The surface that the binder covers is a mostly helical face of the SseB protein N-terminal domain-containing protein from Microterricola, extended by loop residues and the edges of strands. The sequence used may be one domain of the full protein. The binder is a 63-residue minibinder with two helices, joined by a short loop, that supply the interface.

Target sequence: MSAARPATALERAIARAQQGSISPVTLLWTLSASEIVLLGMEKPPAGALPSSPFLLEDGAKTLLALFTHEDRAQPFLEANPATAPVSGMTVLTRLPDGLGIIVNPGSRLGCEIPAASISEFVEELLSTVIEGSDHAARADAHAVGLRPRIASPCTAQLV
Starting binder sequence: PTVRLRRKGSGKVSERIIKQAEASVKILKMLAKFFDYEDIKELAKTFMNEIGNDNLEIEVTEN

Computed backbone of the complex, before any changes:
């Protein structure tokens, strides 16, 4: 049984979003305030994203893999030996257009965030936190199309 | 948990940085409806590291 108990604030948010107890926008704000782990081939400079990050392809979608903590990344370390702790805000604001996100692939405490949902949220994130406006109050009213899912690590392919 | 912005130290803080920190505090107050004290402390730490200012802190106190 994958870890049924959430171990981090972000994992608790994922579990609650799966149950419908918090909104997808609340989940994305939690992600933006979370430290997460990226994987890649070479360790990047501090605060930078890996140049060859661990990506998953799921049909026509390409997803950047994020991990809530290193234990969730363990199954992927052989193929992606470099770890990079970064903030979710850094990832969200620097993500190339067209990429989605998969958090904790292969875990019940994982979710997929479509590229379109990220684009919508990032506009709000930048205007709220970088410009210091009251857009956060409006974010609670927005529905963002998140679909929590569990992805099998054995079916993923790097791009 | 209760979340507020505090000065720590005597250095200058630009208006832009203050506005960014205040926005972060508003977000953390909303998140505090769903998370306990320890979780909000960790989220606050990550936000303050992202802001990167030595003269501000986000104070989280347990209710």
């Amino acid at each position: 049984m994958s870890a049924a108990r959430p171990a981090t604030a972000l994992e608790r948010a994922i579990a609650r979003a799966q149950q419908g107890s918090i909104s997808p926008v609340t989940l994305l704000w939690t992600l933006s305030a979370s430290e997460i782990v990226l994987l890649g081939m070479e360790k990047p400079p501090a605060g930078a994203l890996p140049s060859s990050p661990f990506l998953l392809e799921d049909g026509a979608k390409t997803l950047l893999a994020l991990f809530t903590h290193e234990d969730r990344a363990q199954p992927f370390l052989e193929a992606n030996p470099a770890t990079a702790p970064v903030s979710g805000m850094t990832v969200l604001t620097r993500l190339p257009d067209g990429l989605g996100i998969i958090v904790n692939p292969g875990s019940r405490l994982g979710c997929e965030i479509p590229a379109a949902s990220i684009s919508e949220f990032v506009e709000e994130l930048l205007s709220t936190v970088i410009e210091g406006s009251d857009h956060a109050a409006r974010a609670d009213a927005h529905a963002v199309g998140l679909r929590p899912r569990i992805a099998s690590p054995c079916t993923a392919q790097l791009v | 948990p209760t979340v507020r912005l505090r000065r720590k130290g005597s250095g200058k803080v630009s208006e832009r940085i203050i506005k960014q920190a205040e926005a972060s505090v508003k977000i953390l107050k909303m998140l505090a409806k769903f998370f306990d004290y320890e979780d909000i402390k960790e989220l606050a730490k990550t936000f303050m590291n992202e802001i990167g200012n030595d003269n501000l802190e986000i104070e989280v106190t347990e209710n």

All structures, contacts and binding effects described here are calculated by computer, and none has been tested in the laboratory.

In the starting model, helix 1 of the binder lies along the target's W29, which I27, M30 and L31 all touch. Further up the same helix, Q20 and A23 meet the target's V129 and T128, and K26 forms a salt bridge with the target's D134. At the end of helix 1, F34 sits against the target's I22 and T26 while its backbone hydrogen-bonds to the target's R16. F35, in the loop, covers the target's A9, A13 and T30. On helix 2, D39 forms a salt bridge with the target's R12, L43 rests on A9, T30 and A33, T46 and F47 continue over A33, S34 and M89, and E50 hydrogen-bonds to S87 and T90. Each trial changes the current parent sequence, which is replaced only when predicted affinity rises.

Trial 1 makes the changes S24W and L43M. In the parent sequence, S24 on helix 1 only grazes the target's V129, while L43 on helix 2 rests on the target's A9, T30 and A33. Predicted affinity stays about level, and the parent sequence is kept. W24 now spreads over the target's W29, S32, A33, M89 and V129, but M43 retains only A33, and T46 and F47 each lose a neighbor. The new contacts and the lost ones may roughly offset each other.

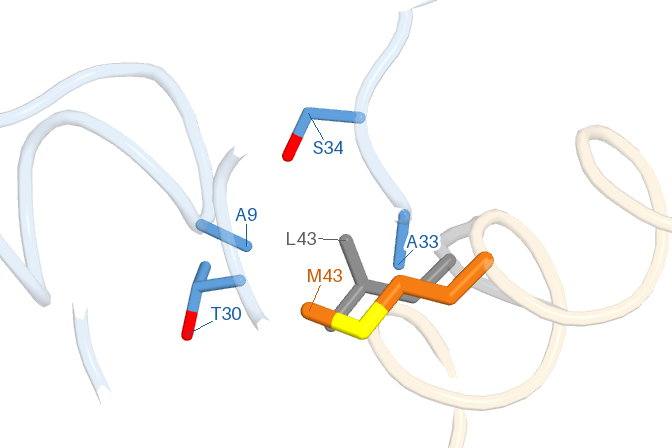
Close-up of L43M, with the old side chain in gray, the new one in orange and the target's A9, T30, A33 and S34 in blue. Each close-up shows one of several predicted models, with close polar atoms joined by dashes; the description keeps to bonds found in a majority of the models.

Trial 2 combines S24A with D39Q. S24 has its slight contact with the target's V129; D39, on helix 2, touches A9 and forms the salt bridge with R12. Predicted affinity falls sharply, so neither change is carried forward. The model gives no dependable placement for the altered binder, so new contacts cannot be described. A likely reason is that glutamine is neutral and cannot replace the charge that D39 offers to the target's R12.

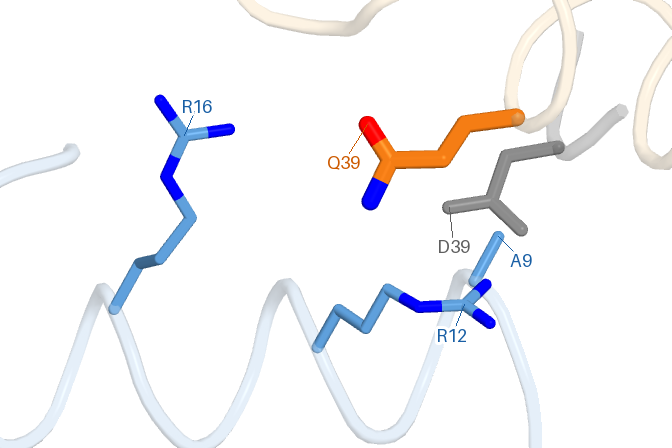
Close-up of D39Q beside the target's A9, R12 and R16.

Trial 3 pairs S24P with T46I. S24 lies at the edge of the interface on helix 1, and T46 on helix 2 touches the target's A33 and S34. Predicted affinity drops a long way, and the parent sequence stands. The binder shifts on the target: P24 makes no lasting contact, and I46 meets S34 and E35. E42 gains a salt bridge with R12 and a hydrogen bond to the backbone of A9, but Q20, F35 and E50 each lose a contact. Proline tends to disrupt a helix, which may contribute to the shift.

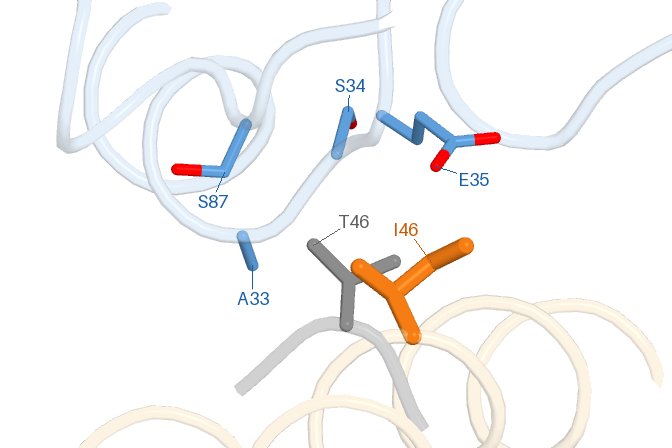
Close-up of T46I beside the target's A33, S34, E35 and S87.

Trial 4 introduces K26R and L43P. K26 on helix 1 forms a salt bridge with the target's D134, and L43 on helix 2 covers A9, T30 and A33. The result is a large fall in predicted affinity, and both changes are dropped. R26 keeps the positive charge but has no steady partner, while P43 touches only A33. Contacts from A23 to T128 and from E50 to T90 also disappear. Here too, proline's poor fit within a helix is a plausible cause.

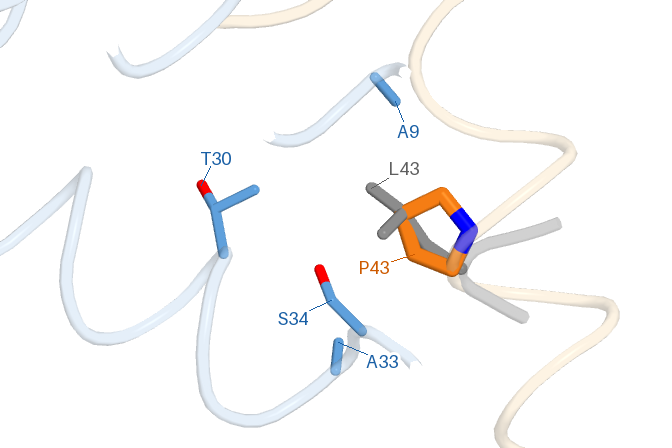
Close-up of L43P beside the target's A9, T30, A33 and S34.

Trial 5 tests L31F together with L43E. L31 sits on helix 1 against the target's W29, and L43 occupies its patch of A9, T30 and A33. Predicted affinity is far lower than the parent's, so the parent sequence remains. No reliable arrangement emerges from the model, which leaves the new contacts unknown. E43 probably suits its site poorly, since it brings a charge to a place where leucine had met the nonpolar side chains of A9 and A33.

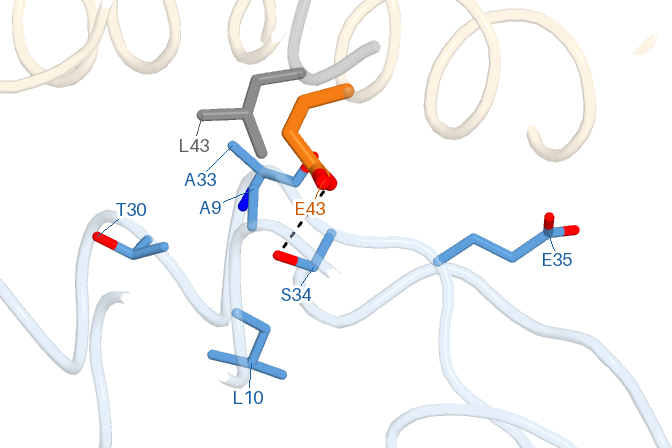
Close-up of L43E beside the target's A9, L10, T30, A33, S34 and E35.

Trial 6 applies K19R, D39E and L43I. K19 on helix 1 makes only a passing contact with the target's G132, D39 holds the salt bridge with R12, and L43 covers A9, T30 and A33. Again predicted affinity falls steeply, and none of the three is kept. The altered binder has no trustworthy placement. All three changes preserve the general character of the side chain, so charge and polarity do not explain the loss; the different shapes at 39 and 43 may matter, but the trial cannot separate them.

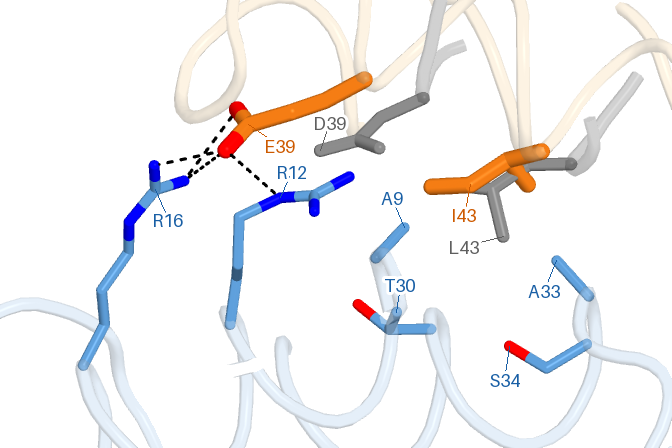
Close-up of L43I and D39E beside the target's A9, R12, R16, T30, A33 and S34.

Trial 7 brings in F35L, L43Y and F47L. F35 in the loop touches the target's A9, A13 and T30; on helix 2, L43 covers A9, T30 and A33, and F47 touches A33 and M89. Predicted affinity declines heavily, and the parent sequence is unchanged. Y43 keeps its neighbors and adds a hydrogen bond to the backbone of A9, but L35 reaches only R16 and L47 only A33. F34 also loses its backbone bond to R16. One likely factor is that leucine is smaller than phenylalanine and covers less of the target at 35 and 47.

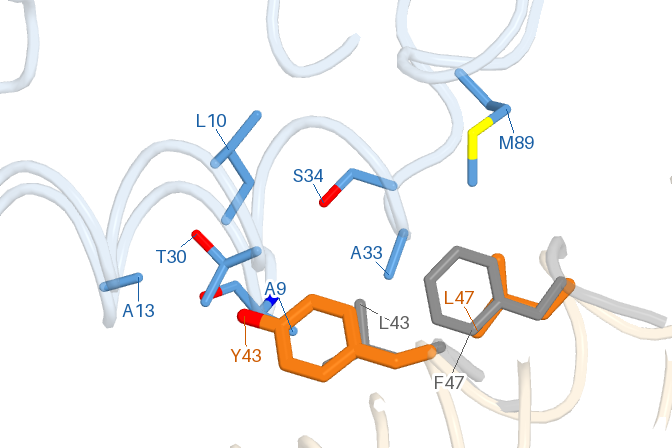
Close-up of L43Y and F47L beside the target's A9, L10, A13, T30, A33, S34 and M89.

Trial 8 carries R16A and F34E, both on helix 1 of the binder. The binder's own R16 only brushes the target's I130, while F34 lies against I22 and T26 and hydrogen-bonds through its backbone to the target's R16. Predicted affinity rises, and both changes pass into the new parent sequence. A16 has no steady contact. E34 keeps the backbone bond and the contact with I22, and its side chain now hydrogen-bonds to T26, something phenylalanine cannot do. That bond may help, although the share owed to R16A is unknown. Nearby, F35 trades A9 for T26, and E42 gains T8.

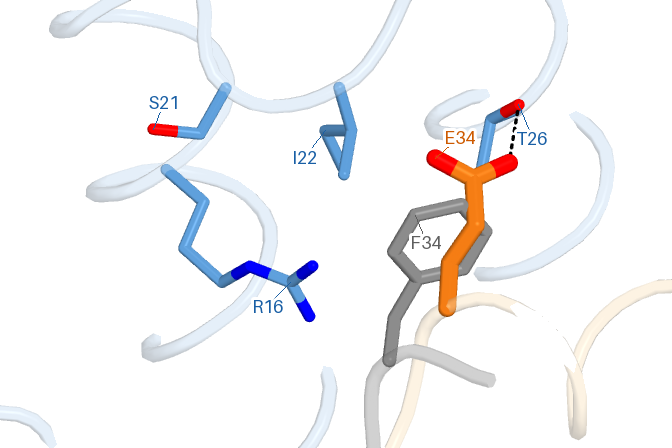
Close-up of F34E beside the target's R16, S21, I22 and T26.

Trial 9 changes the new parent sequence by L31Q, E34K and F35L. L31 touches the target's W29; E34 contacts I22, T26 and, through its backbone, R16; F35 covers A13, T26 and T30. Predicted affinity falls far below the parent's, and all three changes are discarded. The model yields no firm placement. Replacing greasy L31 with polar glutamine against the target's W29 is one plausible weakness among the three.

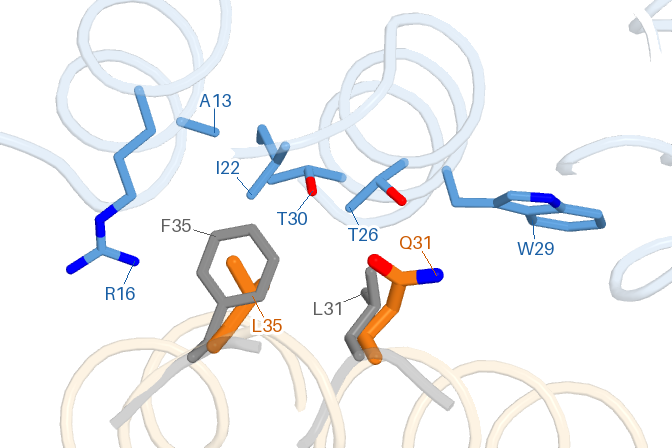
Close-up of L31Q and F35L beside the target's A13, R16, I22, T26, W29 and T30.

Trial 10 consists of F35V, E42K and F47E. F35 sits in the loop over the target's A13, T26 and T30. On helix 2, E42 forms a salt bridge with R12 and contacts T8 and A9, while F47 covers S32, A33 and M89. There is a severe loss of predicted affinity, and the parent sequence is retained. V35 has only light contacts, E47 keeps A33 alone, and T46 loses its hydrogen bonds to the backbone of A33 and E35. K42 now sits near R12, and repulsion between two positive charges is a likely part of the loss.

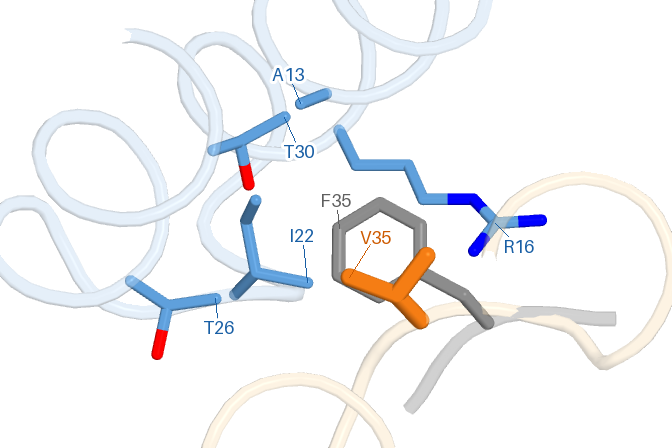
Close-up of F35V beside the target's A13, R16, I22, T26 and T30.

Trial 11 makes R6I in strand 1 and E38D at helix 2. Neither R6 nor E38 has a steady contact with the target. Predicted affinity is essentially unchanged, and the parent sequence carries on without these changes. I6 and D38 also stay clear of the target, and the only difference at the interface is that F47 no longer touches S32. The small effect fits the distance of both positions from the target.

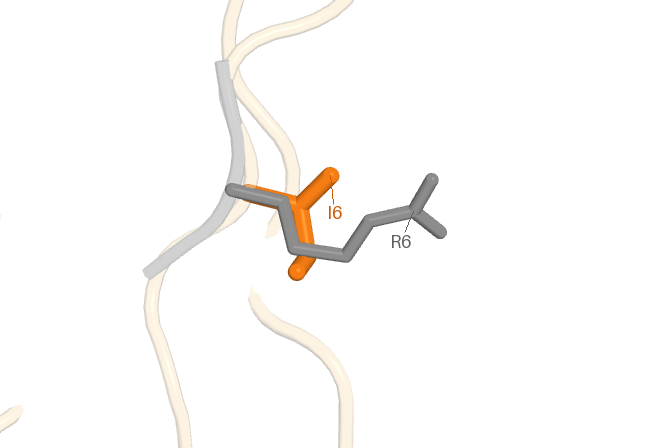
Close-up of R6I, where no target residue is close enough to be drawn.

Trial 12 tries I27F and T46Q. I27 on helix 1 lies against the target's W29; T46 on helix 2 hydrogen-bonds to the backbone of A33 and E35 and also touches S34. Predicted affinity drops sharply, and the parent sequence stays in place. No placement is dependable enough to show what F27 and Q46 touch. Both are larger than the residues they replace, so crowding is possible.

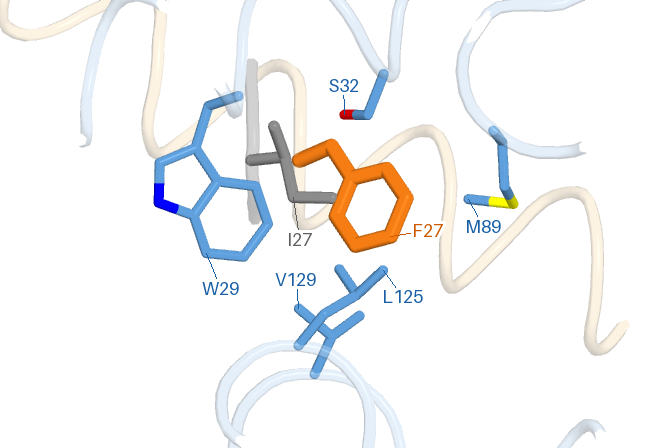
Close-up of I27F beside the target's W29, S32, M89, L125 and V129.

Trial 13 joins I27L, D39H and E50Y. I27 touches the target's W29, D39 pairs with R12 and rests on A9, and E50, farther along helix 2, hydrogen-bonds to S87. The combination brings predicted affinity down by a large margin, and nothing is carried forward. Once more the model cannot place the binder reliably. The likeliest weakness is D39H, because histidine cannot supply the negative charge that faces R12; the parts played by L27 and Y50 remain open.

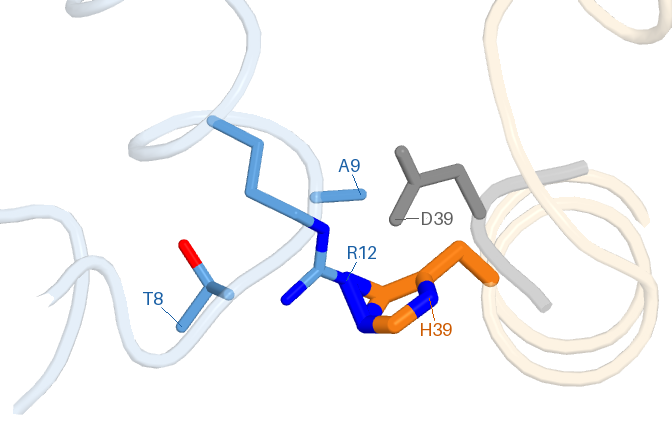
Close-up of D39H beside the target's T8, A9 and R12.

Trial 14 uses E34N, F35V and L43F. E34 reaches the target's I22, T26 and R16, F35 covers A13, T26 and T30, and L43 rests on A9, T30, A33 and S34. Predicted affinity suffers another large fall, leaving the parent sequence as it was. N34 keeps only the backbone bond to R16, and V35 makes just faint contact with R16 and T30. F43 still meets A9, T30 and A33. The smaller valine probably covers too little of the target at 35, though the other changes may contribute.

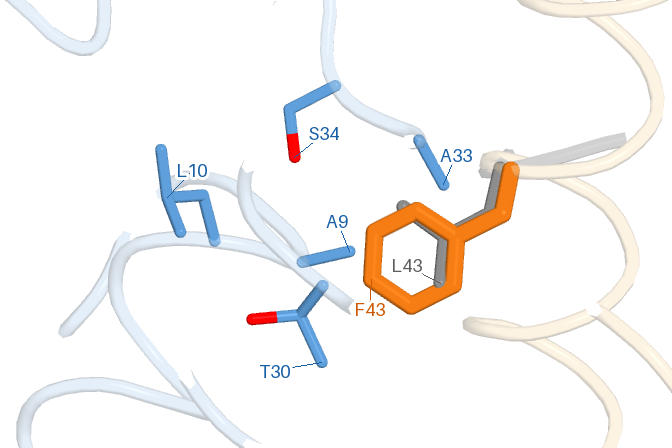
Close-up of L43F beside the target's A9, L10, T30, A33 and S34.

Trial 15 includes Q20K, F35N and F47Q. Q20 on helix 1 has no steady contact in this parent sequence, F35 covers the target's A13, T26 and T30, and F47 covers S32, A33 and M89. Predicted affinity falls plainly, and the parent sequence is kept. K20 still touches nothing. N35 hydrogen-bonds to R16, and Q47 hydrogen-bonds to the backbone of A33 while resting on that residue. These bonds seem not to make up for two aromatic side chains replaced by smaller, polar ones.

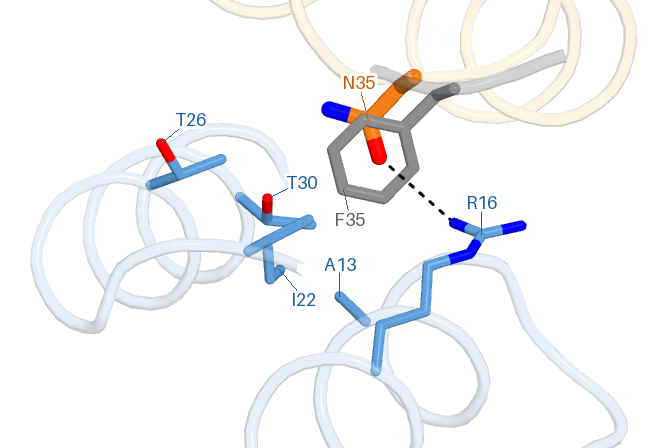
Close-up of F35N beside the target's A13, R16, I22, T26 and T30.

Trial 16 introduces E34L, D39Y and L43R. E34 hydrogen-bonds to the target's T26, D39 forms the salt bridge with R12, and L43 lies on A9, T30, A33 and S34. Predicted affinity is greatly reduced, and all three changes are set aside. The new contacts are unknown because the placement is unreliable. D39Y removes the negative charge facing R12, which is a probable contributor.

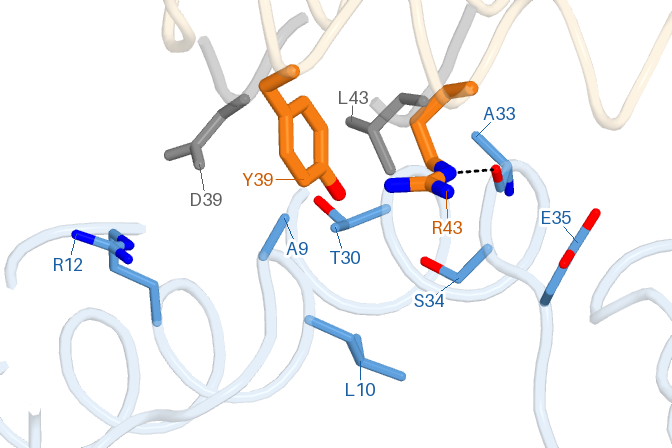
Close-up of L43R and D39Y beside the target's A9, L10, R12, T30, A33, S34 and E35.

Trial 17 combines Q20L, F35Y and N55S. Neither Q20 nor N55, which lies in a loop, has a steady contact with the target, whereas F35 covers A13, T26 and T30. Predicted affinity holds about steady, so the parent sequence is not replaced. L20 and S55 remain clear of the target. Y35 touches A13, R16, I22 and T30 and adds a hydrogen bond to T30. Tyrosine keeps the aromatic ring, which may be why this position tolerates it.

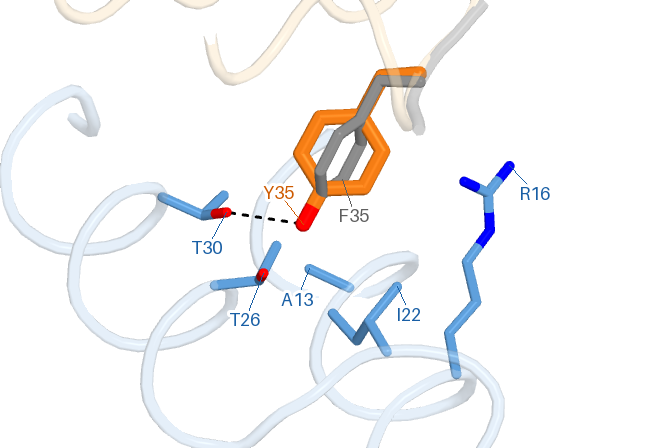
Close-up of F35Y beside the target's A13, R16, I22, T26 and T30.

Trial 18 applies L43M, T46A and E50Y, all on helix 2. L43 covers the target's A9, T30, A33 and S34; T46 hydrogen-bonds to the backbone of A33 and E35 and touches S34; E50 hydrogen-bonds to S87. Predicted affinity rises, and all three changes enter the parent sequence. M43 keeps T30 and A33, and A46 keeps S34 and E35 but gives up the hydrogen bonds. Y50 loses its bond to S87 yet covers both S87 and M89. The broad aromatic side chain of Y50 may repay what is lost nearby, but the three changes are not tested apart.

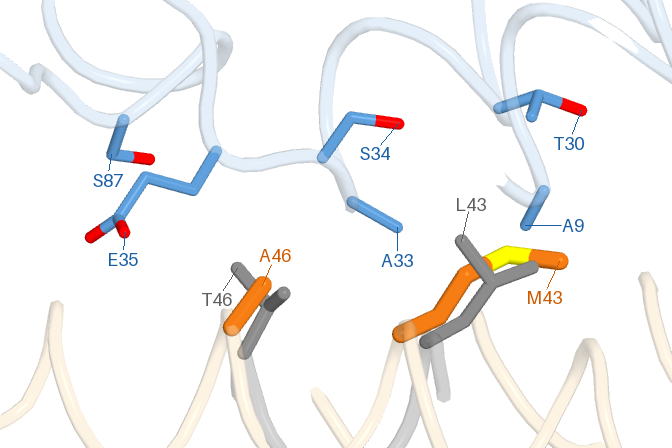
Close-up of T46A and L43M beside the target's A9, T30, A33, S34, E35 and S87.

Trial 19 makes E34D, D39F and N49Q. E34 contacts the target's T26 and, through its backbone, R16; D39 pairs with R12; N49 on helix 2 has only marginal contact with E35. Predicted affinity falls steeply, and the parent sequence is unaltered. The model offers no dependable placement. Phenylalanine at 39 cannot form the salt bridge with R12, a likely part of the loss, while the shorter D34 may also matter.

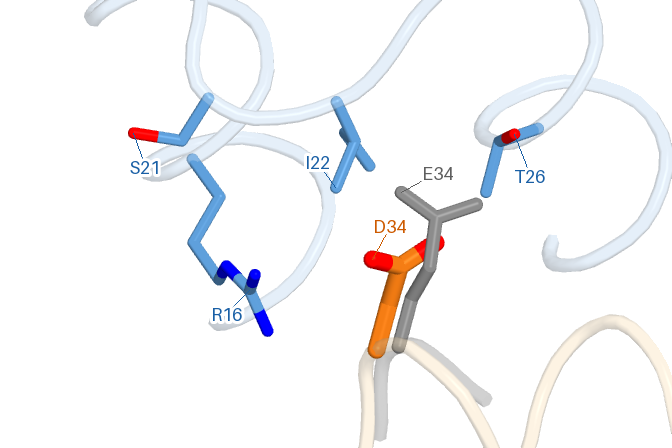
Close-up of E34D beside the target's R16, S21, I22 and T26.

The best design is therefore the parent sequence from trial 18. It differs from the start by R16A, F34E, L43M, T46A and E50Y, and its predicted affinity is higher than that of the starting design.

Final binder sequence: PTVRLRRKGSGKVSEAIIKQAEASVKILKMLAKEFDYEDIKEMAKAFMNYIGNDNLEIEVTEN

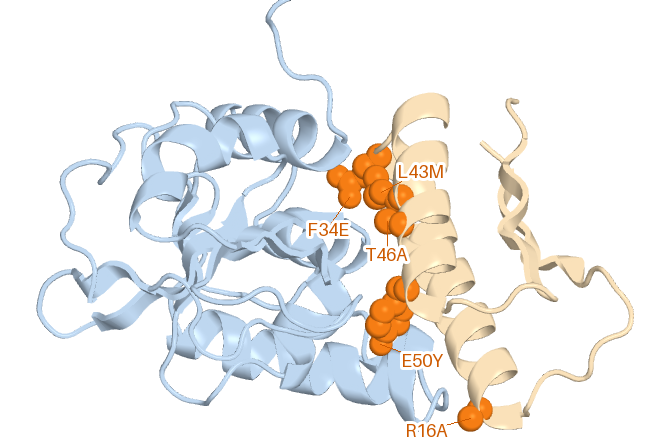
The whole final complex, with the target in pale blue, the binder in pale orange and the side chains that differ from the start as orange spheres.

For this target, the predictions favor a nonpolar helix 1 against W29. I27, M30 and L31 carry that contact in the final model. Changes at 27 and 31, even to other nonpolar residues, appear only in trials with large predicted losses, but always with other changes, so keeping I27 and L31 is the cautious choice.

At the end of helix 1, glutamate suits position 34, where it reaches T26. Lysine, asparagine, leucine and aspartate there all accompany large falls, though never alone. Position 35 appears to want an aromatic side chain over A13, T26 and T30: phenylalanine is kept and tyrosine is tolerated, while leucine, valine and asparagine come with losses.

Helix 2 needs negative charge facing the target's R12. D39 and E42 both supply it in the final model. Every replacement of D39 coincides with a steep fall, including glutamate, so charge alone may not be enough. Lysine at 42 places like charges close together and is best avoided.

Farther along helix 2, position 43 favors a flexible or compact nonpolar side chain, leucine or methionine. Proline, charged residues, isoleucine and the larger aromatics all occur in losing combinations. Position 46 accepts small alanine, whereas isoleucine and glutamine accompany losses. F47 covers S32, A33 and M89, and its smaller or polar replacements also come with losses. Tyrosine at 50 covers S87 and M89 and belongs to a favorable set, although it also appears in one unfavorable combination.

Positions with no steady contact, such as 6, 38 and 55, offer little to gain in these trials. Because most changes are tested in groups, these preferences are best read as predictions about combinations, with the effect of each single residue still to be separated.